Redesigning a minibinder against a bacterial carboxymuconolactone decarboxylase family protein

The target is a carboxymuconolactone decarboxylase family protein from Bacteria.

Target sequence: MEKKITETKRLLHYTDKSIKEIAVVAALTAMGTATPQLKVHINAALNVGLTPEEISEIMILMSLYAGFPASLNGTFALKEVLEQRGSKK

Starting binder, a 91-residue minibinder and the first baseline: SMSKKELIDYIEVTIDNGERIIKLVESMAAEASGKKKRLLKRAVKEFKKPLKKVKKLYKKAKKSPDDPKLVDEFVKELNKLIAEIDRIKVL

In silico complex, binder last:
């Protein structure tokens, strides 16, 4: 029972934080003027459990709302963050 | 002042994002009807044309990275891709 409760609390906290990081990443990508802060929040999104593929989908979606240049900038910011975090072993 | 590797990486990201944008717009067209469906299908068709040229430029850049016209040719096609996405944004 205690393990179930702990996992439930972690899942609820993860969902809340991941929703906030999705929103921040989308907003910063659409604005296109704060690449260092975008990278900070891409890192935060990865830390709260979003996958590189999920973050990449945000960048693709932003093409339709903010344009192709914003999408490309956001995708390159993601690539740079992943390179800085290192490759999978 | 972009390195040759940076140019090739930029073209590669452009192709990957472009292909994924096509899939997203195709799914929107499948859900749409009437005029919107026709406009989205046409937008996909028009976006594929410069994307095909970018794929050819990608191959050229890997074989002949010192070609002085690569950047200008890529920017020309990239501007067409940007314009086609901007048309979709207003749909």
């Amino acid at each position: 029972m205690e393990k179930k409760i702990t996992e439930t609390k972690r899942l609820l906290h993860y969902t809340d934080k991941s929703i906030k990081e999705i929103a921040v990443v989308a907003a910063l990508t659409a604005m296109g003027t704060a690449t260092p802060q975008l990278k900070v929040h891409i890192n935060a999104a990865l830390n709260v459990g979003l996958t590189p593929e999920e973050i990449s989908e945000i960048m693709i979606l932003m093409s339709l709302y903010a344009g192709f240049p914003a999408s490309l900038n956001g995708t390159f910011a993601l690539k740079e963050v992943l390179e800085q975090r290192g490759s999978k072993k | 002042s972009m390195s040759k590797k940076e140019l090739i990486d930029y073209i590669e990201v452009t192709i990957d994002n472009g292909e994924r944008i096509i899939k997203l717009v195709e799914s929107m067209a499948a859900e749409a009807s009437g005029k919107k469906k026709r406009l989205l299908k046409r937008a996909v068709k028009e976006f594929k044309k410069p994307l095909k040229k970018v794929k050819k430029l990608y191959k050229k850049a890997k074989k002949s990275p010192d070609d002085p016209k690569l950047v200008d040719e890529f920017v020309k096609e990239l501007n067409k891709l940007i314009a086609e996405i901007d048309r979709i944004k207003v749909l």

Every structure here is a computed model, and every effect on binding is a computational estimate of how good the modelled interface looked, not a measurement.

Round 1. The mutation was Asp9Thr, on the binder's helix 1. The variant's predicted affinity for the target was maintained, so the baseline stayed as it was. Asp9 had only grazed the target's Phe76, whereas Thr9 packed against both Phe76 and Lys79. The added contact was small and at a spot that had contributed little, which may be why it made no difference.

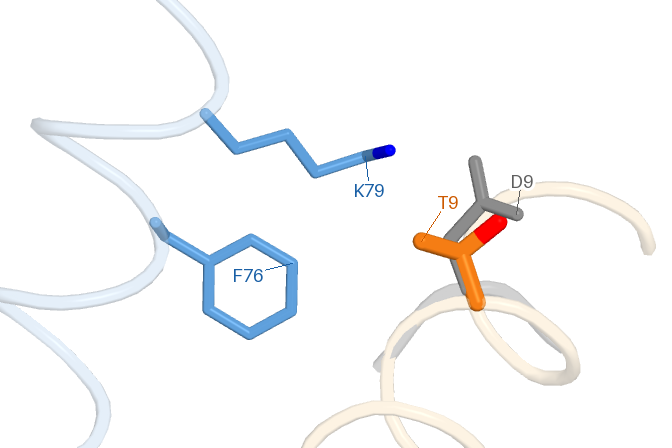
Asp9Thr in close-up, with the old side chain in gray, the new one in orange and the target's Phe76 and Lys79 in blue. Only one of the repeated predictions is pictured each time, with dashes for its possible hydrogen bonds; the text follows the consensus of the predictions, so the two can differ.

Round 2. Two mutations came together: Val25Ile on helix 1 and Leu78Met on helix 3. For this variant, we'd expect binding to be on par with the baseline's, and the baseline was kept. Val25 had just brushed the target's Leu64, and Ile25 packed on it properly. Leu78 had packed on Phe68, and Met78 reached Leu72 as well. Both swaps exchanged one nonpolar side chain for another, which probably explains the small effect.

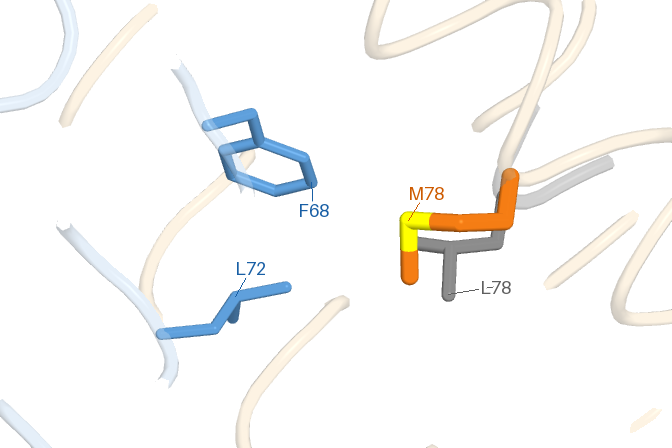
Leu78Met in close-up, with the target's Phe68 and Leu72.

Round 3. The mutation was Ile21His, on helix 1. The prediction was that it leaves the complex with the target unchanged, and the baseline was not replaced. Ile21 had packed on the target's Ser63 and Phe68. His21 kept Ser63, adding a hydrogen bond to it, but no longer packed on Phe68, while the binder's Leu24 picked up Ile60. The new polar contact may have roughly paid for the lost nonpolar one.

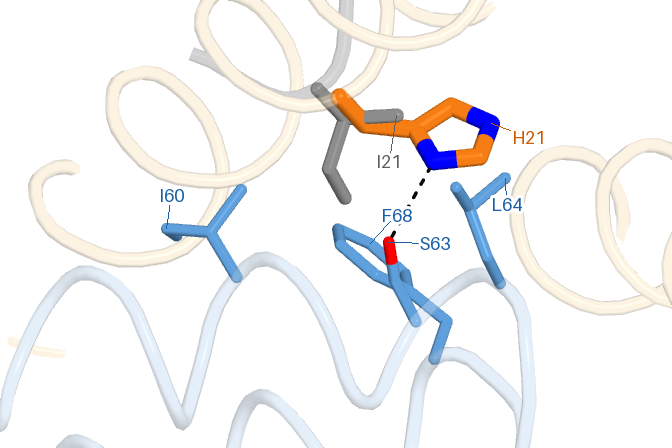
Ile21His in close-up, with the target's Ile60, Ser63, Leu64 and Phe68.

Round 4. The mutation was Asn17Leu, in the middle of the helix 1 contact surface. Put simply, it is predicted to make this binder stick to the target less tightly, so the baseline stood. Asn17 had packed on the target's Ile60, Phe68, Leu72 and Thr75 and hydrogen-bonded to Ser71 and Thr75. Leu17 still packed on Ile60, Phe68 and Leu72, and now on Ser71, but a leucine side chain cannot hydrogen-bond. Losing those bonds is the likely cost.

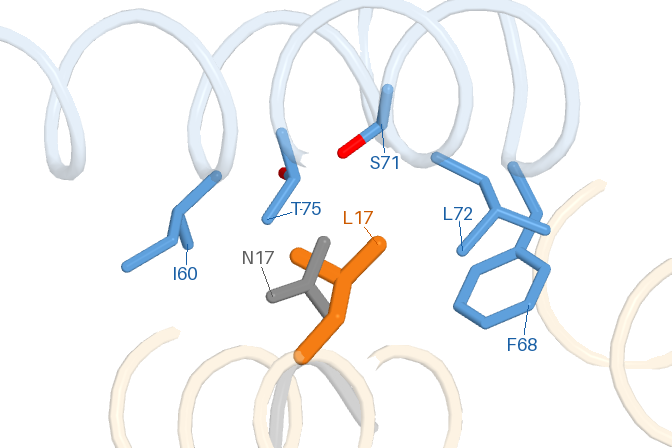
Asn17Leu in close-up, with the target's Ile60, Phe68, Ser71, Leu72 and Thr75.

Round 5. Two mutations came together: Tyr10Lys on helix 1 and Lys89Arg near the end of helix 3. The double variant's predicted affinity for the target increased, and it became the new baseline. Residue 10 moved its packing from the target's Leu72 to Phe76. Lys89 had packed on Leu64, Tyr65 and Ala66; Arg89 packed on Leu64, Ala66 and Gly67 and hydrogen-bonded to the backbone of Leu64 and Tyr65. Asn17 lost its hydrogen bond to Ser71. The new bonds from Arg89 are a plausible source of the gain, though this round alone cannot divide the credit.

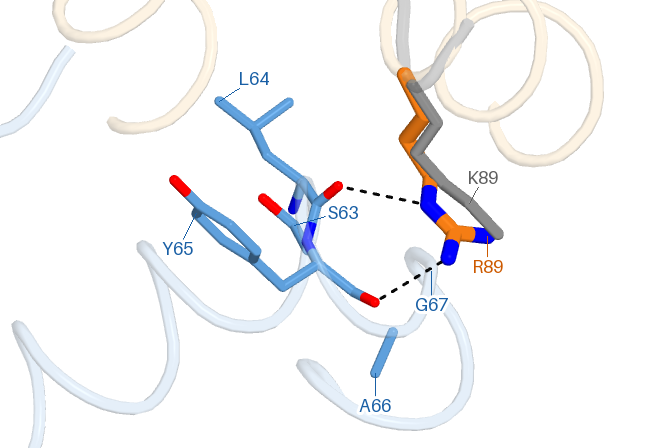
Lys89Arg in close-up, the old binder laid onto the new pose, with the target's Ser63, Leu64, Tyr65, Ala66 and Gly67.

Round 6. The mutation was Ile85Glu, on helix 3. For this variant, we'd expect binding to be far weaker than the baseline's, and the baseline was retained. In the baseline, Ile85 packed on the target's Phe68. Glu85 packed on Ser63 instead and hydrogen-bonded to the backbone of Leu64 and Phe68, while the binder's Met28 let go of Leu64. Putting a negative charge where a nonpolar side chain had met an aromatic ring probably cost more than the new hydrogen bonds returned.

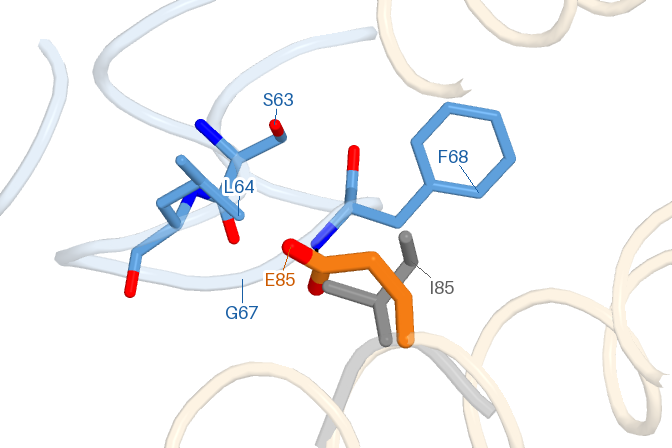
Ile85Glu in close-up, with the target's Ser63, Leu64, Gly67 and Phe68.

Round 7. Two mutations came together, both on helix 1: Lys10Tyr, which restored the original residue, and Val13Ile. The model's verdict was that the pair leaves the complex with the target unchanged, so the baseline carried on. Lys10 had packed on the target's Phe76; Tyr10 packed on Phe76 and Leu72 and hydrogen-bonded to Asn73. Ile13 kept Val13's packing on Thr75 and Phe76. Nearby, the binder's Asp9 packed on Lys79, and its Glu6 packed on Phe76 but came close to the target's Glu80. That approach of two like charges may have offset some of the added contact.

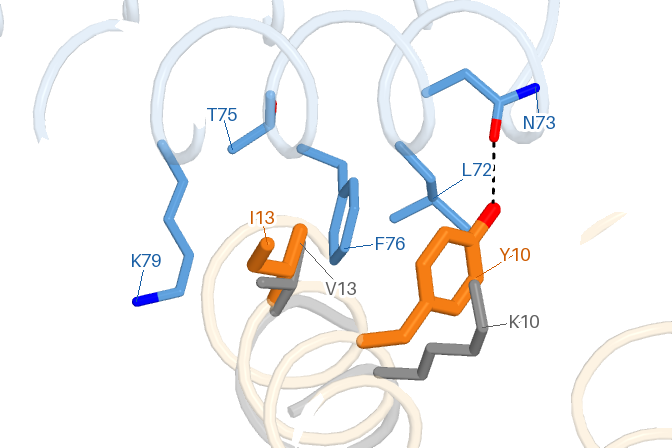
Val13Ile and Lys10Tyr in close-up, with the target's Leu72, Asn73, Thr75, Phe76 and Lys79.

Round 8. The mutation was Arg20Lys, on helix 1. Put simply, this binder is predicted to stick to the target just as before, and the baseline did not change. Arg20 had hydrogen-bonded to the target's Ser56, formed a salt bridge with Glu57 and packed on Ile60. Lys20 kept the Ser56 bond and the Ile60 packing but not the salt bridge, while Asn17 regained its hydrogen bond to Ser71. Lysine carries the same positive charge as arginine, which may be why the swap was tolerated.

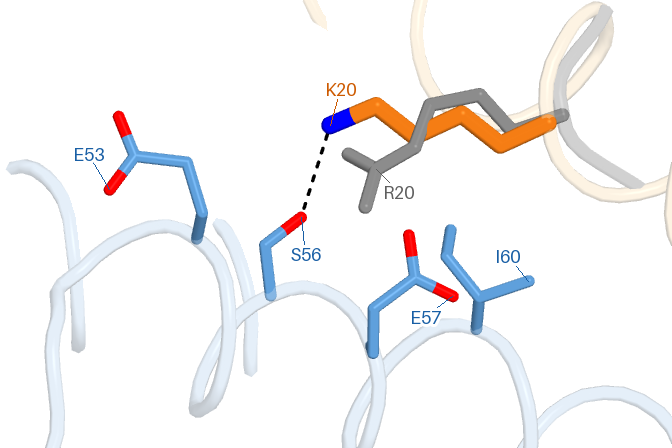
Arg20Lys in close-up, with the target's Glu53, Ser56, Glu57 and Ile60.

Round 9. The mutation was Asp9Tyr, on helix 1. The variant's predicted affinity for the target was maintained, and the baseline remained in place. In this baseline Asp9 formed a salt bridge with the target's Lys79. Tyr9 gave that up and packed on Phe76 and Lys79 instead. One reading is that aromatic packing stood in for the lost charge pairing.

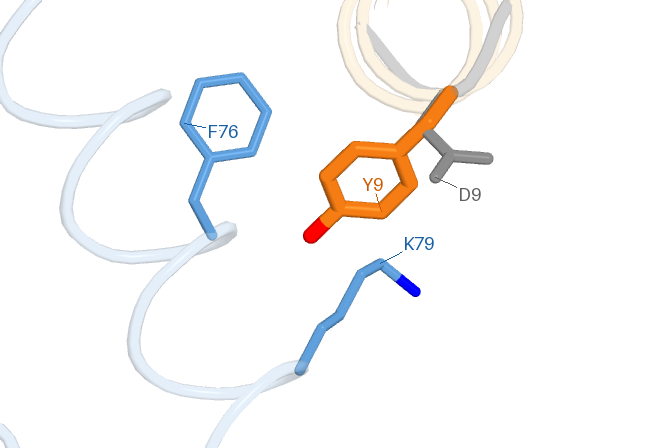
Asp9Tyr in close-up, with the target's Phe76 and Lys79.

Round 10. Two mutations came together: Val13Leu on helix 1 and Arg89Pro on helix 3. For this variant, we'd expect binding to be far weaker than the baseline's, so the baseline was kept. Leu13 held Val13's packing on the target's Thr75 and Phe76 and added Leu72. Pro89 had no lasting contact with the target, so Arg89's packing and its hydrogen bonds to the backbone of Leu64 and Tyr65 were gone. Packing by the binder's Ile88 on Leu64, and by Val90 on Leu64 and Tyr65, did not make up for it. The loss at 89 is a likely contributor, since a proline side chain cannot hydrogen-bond, but the two mutations were not separated.

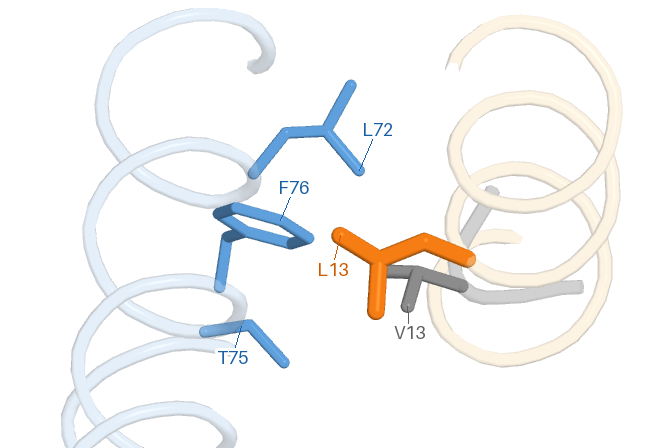
Val13Leu in close-up, with the target's Leu72, Thr75 and Phe76.

Round 11. Two mutations came together on helix 1: Lys10Met and Met28Phe. The pair is predicted to destabilize the complex with the target, and the baseline was left alone. Lys10 had packed on the target's Phe76, while Met10 made no steady contact. Phe28 packed on Leu64, as Met28 had. Asp9 gained packing on Phe76 and Val25 on Leu64. With one contact lost and two gained, the contacts do not really explain the result, nor which mutation was responsible.

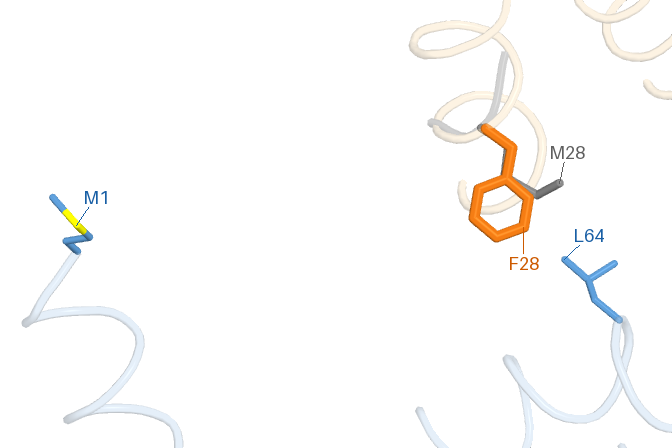
Met28Phe in close-up, with the target's Met1 and Leu64.

Round 12. Two mutations came together: Asp9Phe on helix 1 and Ile85Leu on helix 3. Put simply, the pair is predicted to make this binder stick to the target less tightly, so the baseline held. Phe9 traded Asp9's salt bridge with the target's Lys79 for packing on Lys79 and Phe76. Leu85 packed on Phe68 just as Ile85 had. Arg89, itself unmutated, lost its hydrogen bonds to the backbone of Leu64 and Tyr65. Those lost bonds may account for the drop, but which mutation disturbed them is unknown.

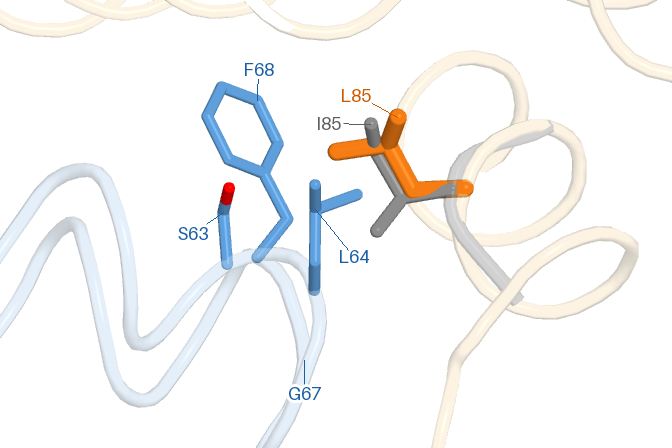
Ile85Leu in close-up, with the target's Ser63, Leu64, Gly67 and Phe68.

Round 13. The mutation was Ile21Gly, on helix 1. The variant's predicted affinity for the target was maintained, and the baseline was unchanged. Ile21 had packed on the target's Ser63 and Phe68; Gly21, with no side chain to offer, only skimmed Ile60. Met28 also lost Leu64. Asn17, however, gained hydrogen bonds to Ser71, both to its side chain and to its backbone, and these may have balanced the missing packing.

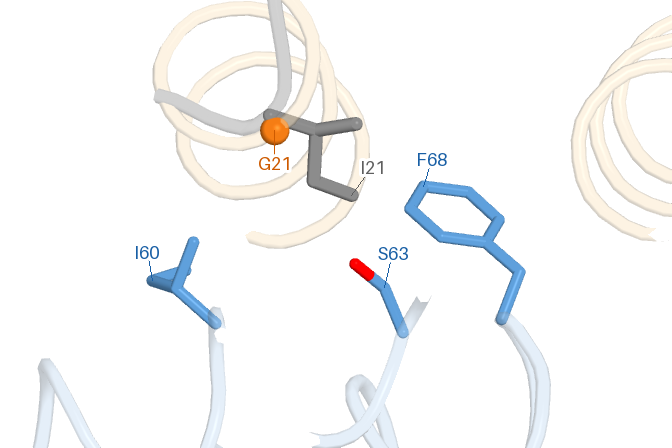
Ile21Gly in close-up, with the target's Ile60, Ser63 and Phe68.

Round 14. The mutation was Ile21Thr, at the same helix 1 position. For this variant, we'd expect binding to be stronger than the baseline's, and it became the new baseline. Thr21 gave up Ile21's packing on the target's Phe68 but kept Ser63, hydrogen-bonded to it and also packed on Leu64. Around it, Asn17 hydrogen-bonded to Ser71, Leu24 packed on Ile60 and Val25 on Leu64, while Met28 lost Leu64. A small side chain that is partly polar and partly nonpolar seems to suit this mixed spot. The Ser63 bond alone is not a full explanation, because His21 made one too without a predicted gain.

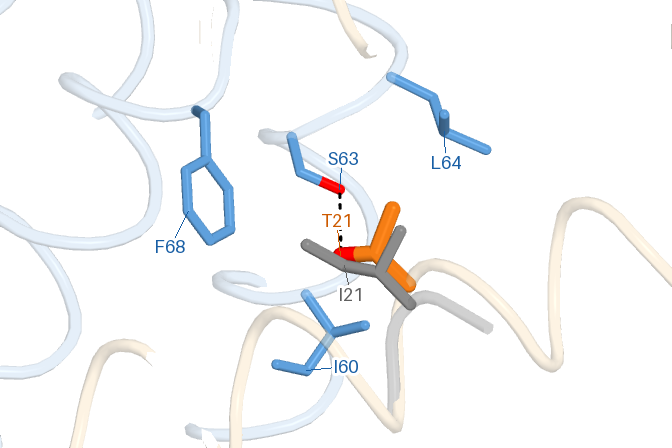
Ile21Thr in close-up, with the target's Ile60, Ser63, Leu64 and Phe68.

Round 15. The mutation was Val25Phe, on helix 1. It is predicted to destabilize the complex with the target, so the baseline stayed. Val25 had packed on the target's Leu64, which Phe25 barely met. Thr21 lost its packing on Leu64, and Leu24 lost both Ile60 and Leu64; only Met28 gained, on Leu64. Phenylalanine is much larger than valine, and its bulk may have pushed these neighbors out of place.

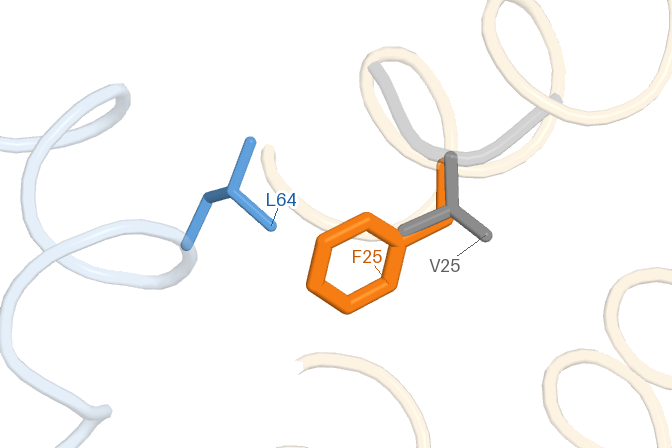
Val25Phe in close-up, with the target's Leu64.

Round 16. The mutation was Arg89Lys, on helix 3, tested by itself. Put simply, it is predicted to make this binder stick to the target less tightly, and the baseline was retained. Arg89 had hydrogen-bonded to the backbone of the target's Leu64 and Tyr65 and packed on Leu64, Ala66 and Gly67. Lys89 kept only the Leu64 packing. Thr21 lost Leu64, while the binder's Phe47 gained Phe68. Both residues are positively charged, so arginine's advantage here probably lies in its hydrogen bonds and wider packing rather than in charge.

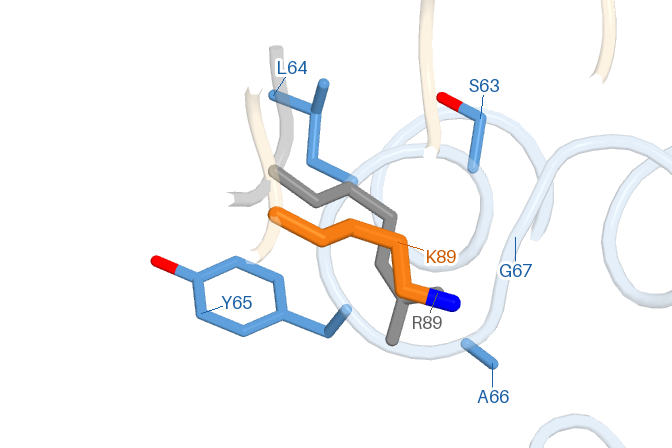
Arg89Lys in close-up, with the target's Ser63, Leu64, Tyr65, Ala66 and Gly67.

Round 17. Two mutations came together: Thr14Ser on helix 1 and Ile82Val on helix 3. The double variant's predicted affinity for the target was maintained, and the baseline was not replaced. Thr14 had packed on the target's Phe68, whereas Ser14 made only slight contact with Phe68 and Leu72. Val82 packed on Phe68 and Pro69, as Ile82 had. Each swap trimmed a side chain slightly without changing its character, which fits a neutral result.

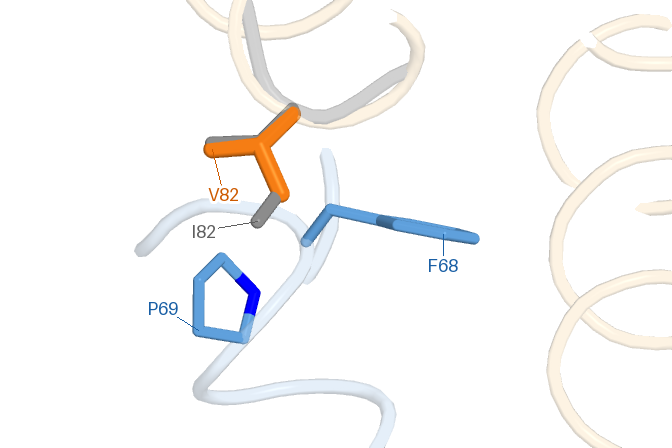
Ile82Val in close-up, with the target's Phe68 and Pro69.

Round 18. Two mutations came together on helix 1: Lys10Glu and Leu24Met. For this variant, we'd expect binding to be far weaker than the baseline's, so the baseline stood. Glu10 lost Lys10's packing on the target's Phe76 and made no lasting contact. Leu24 had packed on Ile60 and Leu64, but Met24 appeared against Pro69, Leu72, Asn73 and Phe76, and Val13 lost Lys79. So complete a change of partners suggests that the binder sat differently on the target in this model. Which mutation caused it cannot be told.

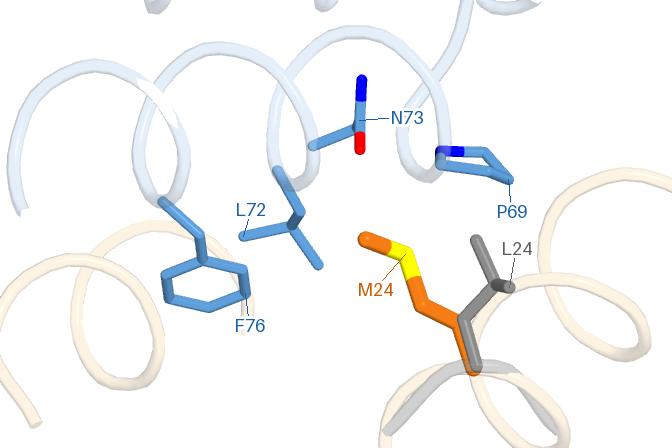
Leu24Met in close-up, the old binder laid onto the new pose, with the target's Pro69, Leu72, Asn73 and Phe76.

The best design overall was therefore the round 14 variant, which differs from the start by Tyr10Lys, Ile21Thr and Lys89Arg. Its binding is predicted to be far stronger than the starting design's, and its modelled interface is a confident one.

Final binder: SMSKKELIDKIEVTIDNGERTIKLVESMAAEASGKKKRLLKRAVKEFKKPLKKVKKLYKKAKKSPDDPKLVDEFVKELNKLIAEIDRIRVL

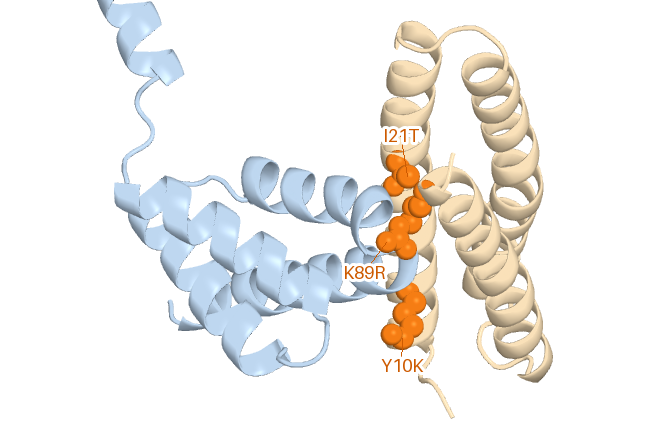
The whole final complex, with the target in pale blue, the binder in pale orange and the side chains that differ from the start as orange spheres.

What the predictions favor against this target is a mostly nonpolar contact surface with a few well-placed polar groups. Phe68 is the center of it. On helix 3, Leu78, Leu81, Ile82 and Ile85 all pack there, and nonpolar side chains are what these positions appear to need. A glutamate at 85 was predicted to be very costly. Leucine at 85 was tried only alongside Asp9Phe, so its weaker result remains ambiguous.

On helix 1, position 17 favors asparagine, which packs and also hydrogen-bonds to Ser71 and Thr75; leucine filled the space but was predicted to bind less well. Position 20 favors a positive charge beside Ser56 and Glu57, with arginine and lysine about equal. Position 21 favors threonine over isoleucine, and neither histidine nor glycine improved on isoleucine. Leu24 and Val25 serve Ile60 and Leu64. Phenylalanine at 25 looks too large, while isoleucine was tolerated in a pair.

Position 89, at the far end of helix 3, favors arginine, which reaches the backbone of Leu64 and Tyr65. Lysine was predicted to be weaker when tested alone, and proline belonged to a much weaker pair.

The edge near Phe76 and Lys79 is more forgiving. Threonine and tyrosine at position 9 changed nothing, and lysine and tyrosine at position 10 looked comparable, although that comparison also included Val13Ile. Methionine and glutamate at 10 appeared only in weaker pairs, so the case against them is suggestive rather than settled. In short, the predictions advise against placing acidic groups against Phe68, crowding Leu64, or giving up the hydrogen bonds of Asn17 and Arg89 for simple bulk.